Engineer: We have a nanobody against an RNase H superfamily protein from Murimonas intestini.

The target sequence is: MITNGTGGVFVKKVKIYLESNVKSTRPIDGWCGYVIEAQVVRGGEVIDKTKEGFCFLKGRTANQMILEALWMALERFQKPSDITVFTDNIHISNSLHEGWPQRWQANGWRNTAGKQVKNSYLWQKVNEKMQPHLVHVEYTKCHPYKLWMQKEIQDRKKALSNENGCA

The starting nanobody is: EVQLVESGGGLVQPGGSLRLSCAASGFTFSYYAMSWVRQAPGKGLEWVSYIYSSGDDGNYADSVKGRFTISRDNSKNTLYLQMNSLRAEDTASYYCARLNNYGRGGFVWGQGTLVTVSS

Backbone model:
Amino acid sequence: MITNGTGGVFVKKVKIYLESNVKSTRPIDGWCGYVIEAQVVRGGEVIDKTKEGFCFLKGRTANQMILEALWMALERFQKPSDITVFTDNIHISNSLHEGWPQRWQANGWRNTAGKQVKNSYLWQKVNEKMQPHLVHVEYTKCHPYKLWMQKEIQDRKKALSNENGCA
Amino acid sequence: EVQLVESGGGLVQPGGSLRLSCAASGFTFSYYAMSWVRQAPGKGLEWVSYIYSSGDDGNYADSVKGRFTISRDNSKNTLYLQMNSLRAEDTASYYCARLNNYGRGGFVWGQGTLVTVSS
């Protein structure tokens, strides 16, 4: 008999850290990024390996930037995994923690007033890519990669401005 | 009630083929990714394959890549696993699973169907 919810033999624990320099509820241009961290065995030792990505996006709110970063991170996965998502975005954190995307999917992506869920297109893309994984979320303002990610975003913003510097 | 019922297992010679089916009921099948997982006698669970709810892409464990094909028919609420070039090490009970993307909810499992690959 297979026990429900305990597929740990075939799934690996993975952490995803999300960041953005867009903190506005209004759409503005900016950057988002992710770090994927997993432990691998190399030469008998357990070591941390990371993959990361950063993207410039036009006309996004803070919530949309974090959803885009999460979607891009999930695109990097090929196996079912046990994922913990770390973010300082309270709305995304609460939505994932409370299981709202599953409820929205079951209700045709409409809220309790019968209207289309805000950002439903992005939520649908994210929810689809989460499907093979066990997904947990932790709200946090601090994590090991935060300062590095902020610096990477700033450096990329500076490099982009230099390449396009005539406007 | 959510139900997953596997079928199509049996005894087959090495190099042979089998097609497993999983009939799903009690939920909106087209909303969920589905997976095949197997357990060889005396061994732990091994992930075999999963397919997204849309049916567009299959993903496979290295041990079965190129030999097994996962597919689904959302109009029939059915998941499939086509297994070709079977080997003795493919002998296992094969389980259909509905994947759940929230850690506290867990996966929903079928009862399994036995595949035996032997001369």

How does it sit?

Analyst: Every structure and outcome here is computed, not measured. Numbering runs sequentially along each chain, not by an antibody scheme. CDR1 and CDR2 lie against target helices at Gln105 and Glu128 to Gln131, CDR3 pairs its backbone with target Val135, and framework residues cover target Ile2, Phe10 and Pro80. Each trial builds on the best design so far, the reference, and is compared with it.

Engineer: What does Tyr31Phe do in CDR1?

Analyst: It is predicted to be harmless, and the reference stays. Tyrosine packs on target Gln105 and Ala106, with a backbone hydrogen bond to Gln105. Phenylalanine keeps only Ala106, so the other contacts seem dispensable.

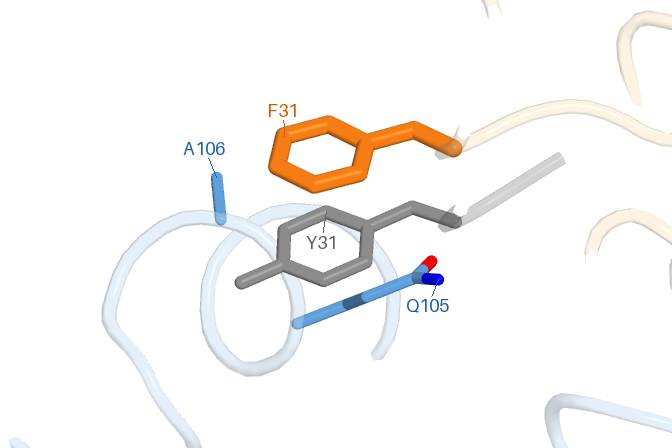
Tyr31Phe beside target Gln105 and Ala106, with the old side chain gray, the new one orange and target residues blue. Throughout, dashed lines are the polar contacts of just the one model drawn; the text counts only contacts that most of the models share.

Engineer: And Ser53Phe in CDR2, with Asn100Gln and Arg104Trp in CDR3?

Analyst: They come out behind in the prediction. Originally Ser53 hydrogen-bonds to target Gln131, Arg104 bonds to the backbone of target Glu98, and Asn100 makes little contact. The variant has no reliable pose, and no single mutation can be blamed.

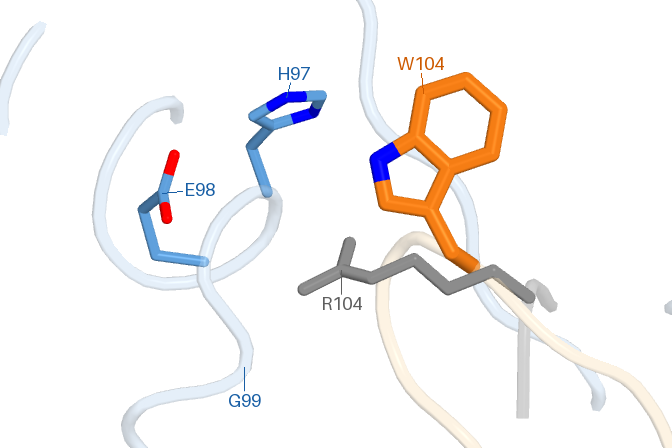
Arg104Trp with target His97, Glu98 and Gly99.

Engineer: How about Ala33Gln, Asn59Tyr and Tyr102Ser, one in each CDR?

Analyst: Predicted affinity is much lower. In the reference, Ala33 rests on target Gln131, Asn59 grazes target Gln78, and Tyr102 covers target Leu96, Gly99, Pro101 and Gln102. The variant cannot be placed with confidence, leaving the cause open.

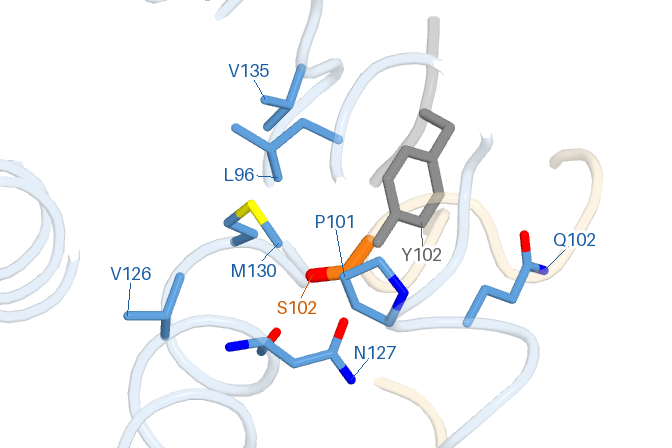
Tyr102Ser laid onto the earlier design's pose, near target Leu96, Pro101 and Gln102.

Engineer: What about Tyr31His, Ser53Lys and CDR3's Gly106Tyr?

Analyst: Computed binding goes down sharply. These replace the residues meeting target Gln105 and Gln131, plus a glycine that skims target Asn4. Two small residues become large, so crowding is possible, but no dependable pose shows it.

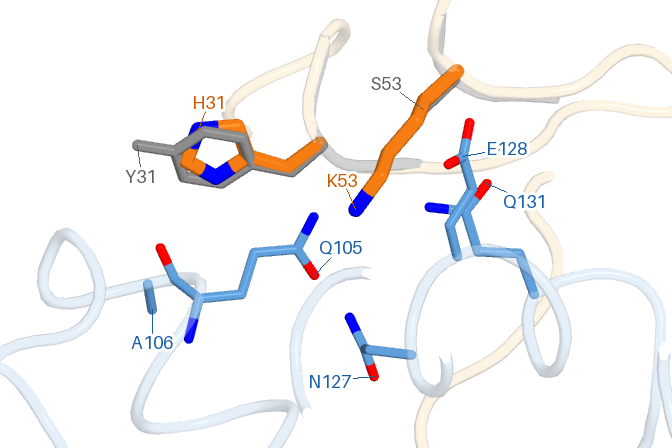
Tyr31His and Ser53Lys laid onto the earlier design's pose, near target Gln105, Ala106 and Gln131.

Engineer: And Ala33Ile alone?

Analyst: It is predicted to be very harmful. Alanine's methyl group packs against target Gln131, while isoleucine yields no convincing pose. I infer that its branched side chain fits poorly there.

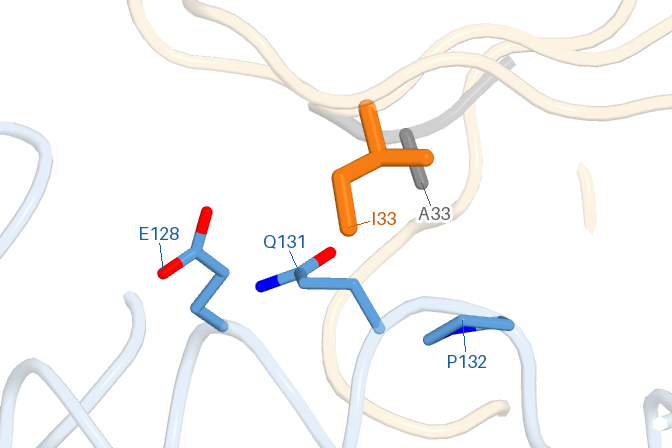
Ala33Ile with target Glu128, Gln131 and Pro132.

Engineer: What happens with Tyr31Leu?

Analyst: It comes out ahead in the prediction and becomes the reference. Leucine loses the backbone hydrogen bond but packs on both target Gln105 and Ala106, whereas phenylalanine holds only the latter. A smaller aliphatic group may suit this helix surface. Binder Asn59 also gains a hydrogen bond to the backbone of target Gln78.

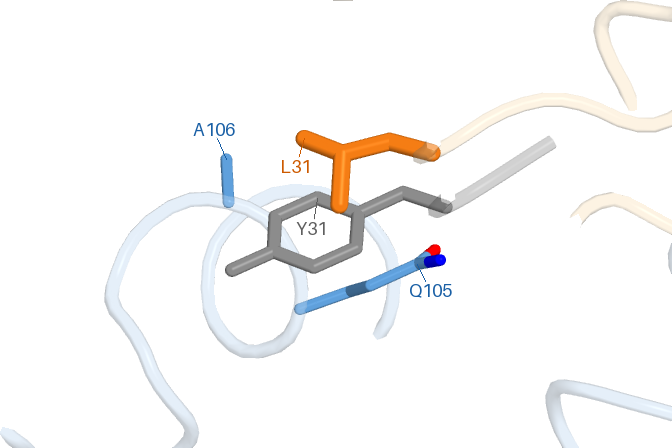
Tyr31Leu with target Gln105 and Ala106.

Engineer: How does Phe107Ile fare in CDR3?

Analyst: Predicted affinity is higher, so it joins Leu31 in the reference. Phenylalanine packs on target Phe10 and Leu134 and pairs its backbone with target Gly5. Isoleucine retains only Phe10, so the contacts don't explain the gain.

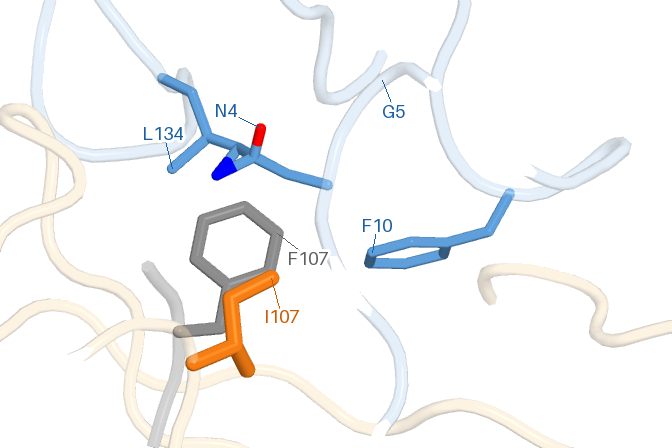
Phe107Ile with target Gly5, Phe10 and Leu134.

Engineer: And Tyr50Phe in CDR2?

Analyst: Computed binding is essentially unchanged, and Tyr50 stays. Either ring packs on target Pro80 and Pro132. Aromatic faces sit well against prolines, and the hydroxyl apparently adds little in this pose.

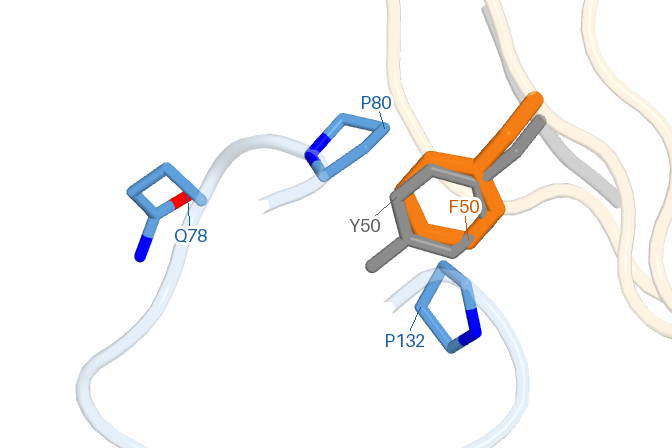
Tyr50Phe with target Gln78, Pro80 and Pro132.

Engineer: What of Tyr52Met, Ser53Gln and Asp56Lys, all in CDR2?

Analyst: That variant is predicted to bind far worse. In the reference, Tyr52 packs on target Glu128, Gln131 and Pro132, and Ser53 hydrogen-bonds to target Gln105 and Gln131. Lysine could relieve repulsion between Asp56 and target Glu128, but no trustworthy pose emerges, and the three effects can't be separated.

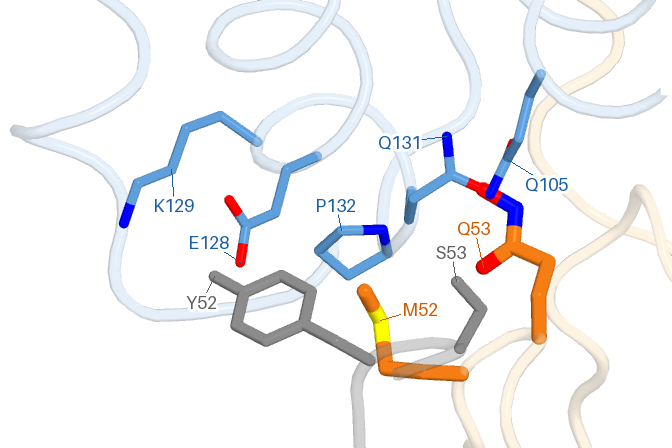
Tyr52Met and Ser53Gln with target Gln105, Glu128, Gln131 and Pro132.

Engineer: What does Tyr32Thr do in CDR1?

Analyst: Computed binding goes down. Tyrosine only brushes target Gln102, and threonine only brushes target Gln131. Yet binder Ser53 loses its bond to target Gln105, and binder Leu99 leaves target Pro132. Other contacts form, but the ring may be supporting neighbouring loops.

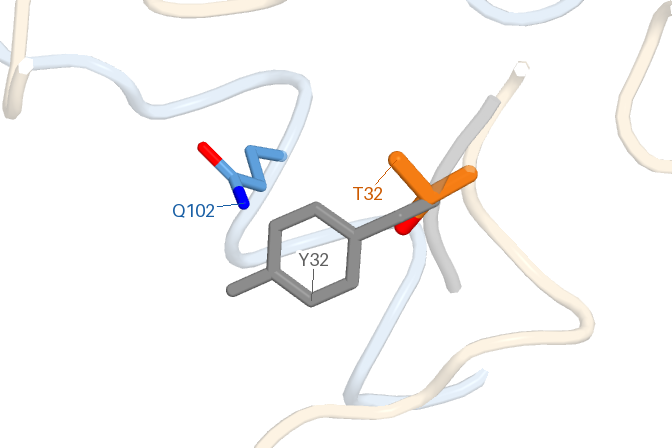
Tyr32Thr with target Gln102.

Engineer: And Asp56Ser with Gly103Ser and Gly105Thr in CDR3?

Analyst: Together they are predicted to be helpful, and all enter the reference. Ser56 removes a negative charge near target Glu128. Neither glycine has a steady contact; Ser103 grazes target Leu134, and Thr105 still has none. The pose shifts, with framework Val37 and Trp47 trading target Phe10 for Val9 and Val11, and Trp47 pairing its backbone with target Gly8. Less repulsion or a stiffer loop could contribute, but neither is isolated.

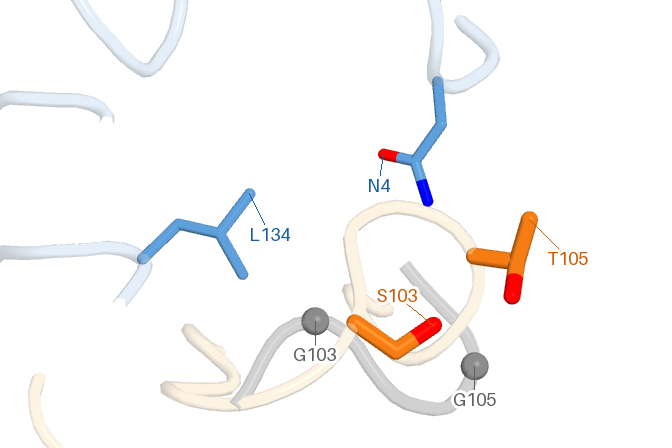
Gly103Ser and Gly105Thr with target Asn4 and Leu134.

Engineer: How about Ser53Arg?

Analyst: It is predicted to bind worse. Serine hydrogen-bonds to target Gln131 through side chain and backbone. Arginine loses both bonds and only skirts target Glu128, forming no salt bridge. A short polar residue seems to fit better, consistent with the other large replacements here, though those come with companions.

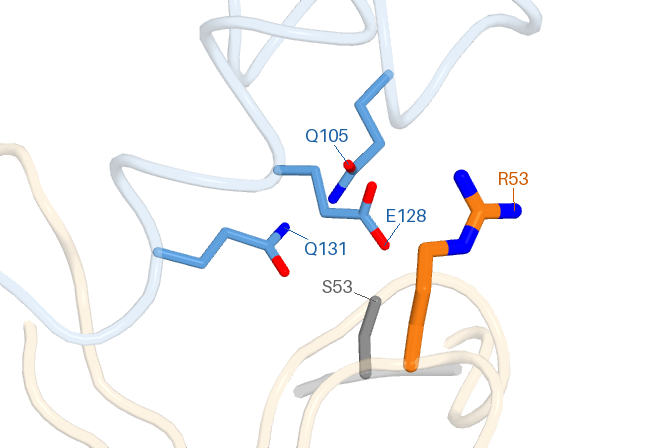
Ser53Arg with target Gln105, Glu128 and Gln131.

Engineer: What about Tyr102Ser by itself?

Analyst: Predicted affinity holds about level, so the reference stands. Tyrosine packs on target Gly99, Gln102 and Met130. In a shifted pose, serine hydrogen-bonds to target Gln102, pairs its backbone with His133 and touches Val135, perhaps compensating. That casts suspicion on its earlier partners, Ala33Gln and Asn59Tyr, although the background differs.

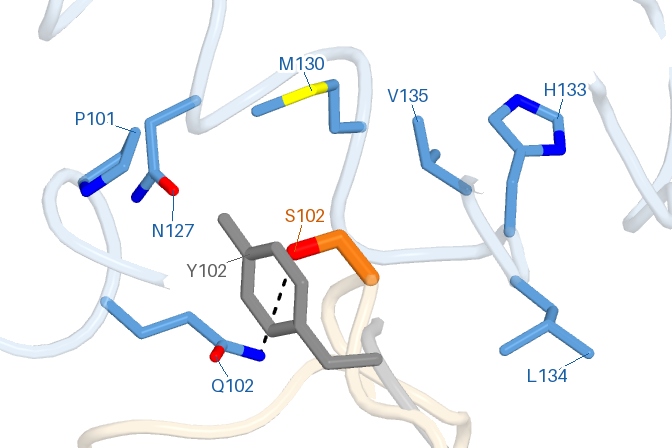
Tyr102Ser with target Gln102, Met130, His133 and Val135.

Engineer: And Ala33Tyr, Arg104Thr and Ile107His?

Analyst: They come out far behind in the prediction. Arg104 now forms a salt bridge with target Asp82 and packs on target Phe10 and Leu134, all of which threonine gives up. His107 keeps target Phe10 but swaps Val9 for Thr6. Tyr33 adds a hydrogen bond to the backbone of target Gln131 and packing on Pro132. The lost salt bridge is a plausible cause, but any of the three could contribute.

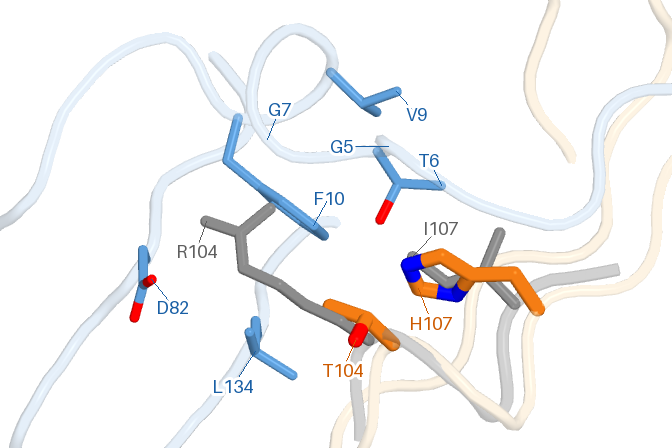
Arg104Thr and Ile107His with target Val9, Phe10, Asp82 and Leu134.

Engineer: What does Leu99Arg do in CDR3?

Analyst: Computed binding drops steeply. Arginine keeps leucine's packing on target Pro132 and adds hydrogen bonds to the backbones of target Val9 and Pro132, while binder Asn101 loses its packing on target Met130. Those bonds may not repay the cost of burying a charge in nonpolar surroundings.

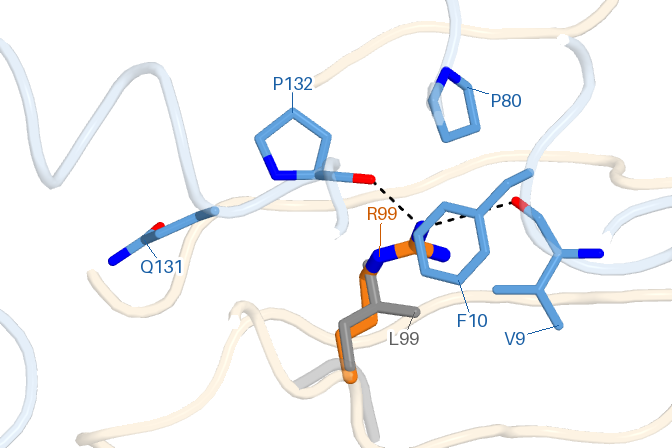
Leu99Arg with target Val9, Phe10 and Pro132.

Engineer: Which design is best overall?

Analyst: The one carrying Tyr31Leu, Asp56Ser, Gly103Ser, Gly105Thr and Phe107Ile. It is predicted to bind far better than the start, with a confidently modelled interface.

Its sequence is: EVQLVESGGGLVQPGGSLRLSCAASGFTFSLYAMSWVRQAPGKGLEWVSYIYSSGSDGNYADSVKGRFTISRDNSKNTLYLQMNSLRAEDTASYYCARLNNYSRTGIVWGQGTLVTVSS

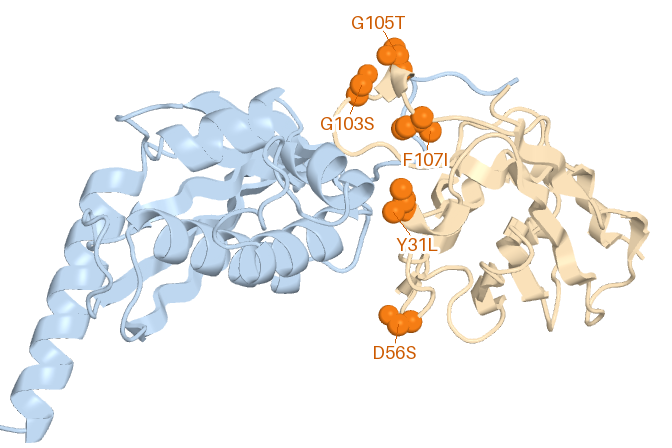
The final complex, with the target pale blue, the binder pale orange and side chains that differ from the start as orange spheres.

Engineer: So what does this target want from a binder?

Analyst: The predictions favor small residues around target Gln131, namely alanine at binder position 33 and serine at 53. They favor leucine at 31 against target Gln105 and Ala106, and aromatic rings at 50 and 52 with Leu99 around target Pro132. Binder Ile107, Val37, Trp47 and Trp109 cover the target's hydrophobic stretch from Val9 to Val11. Binder Asn101 hydrogen-bonds to target backbone between Met130 and Val135, and Arg104 pairs with target Asp82, though neither is tested alone. Ser56, Ser103 and Thr105 are supported only as a set, while position 102 tolerates tyrosine or serine.

The predictions argue against bulk at 33 or 53, a positive charge at 99, and trimming Tyr32 to threonine, even though it hardly meets the target.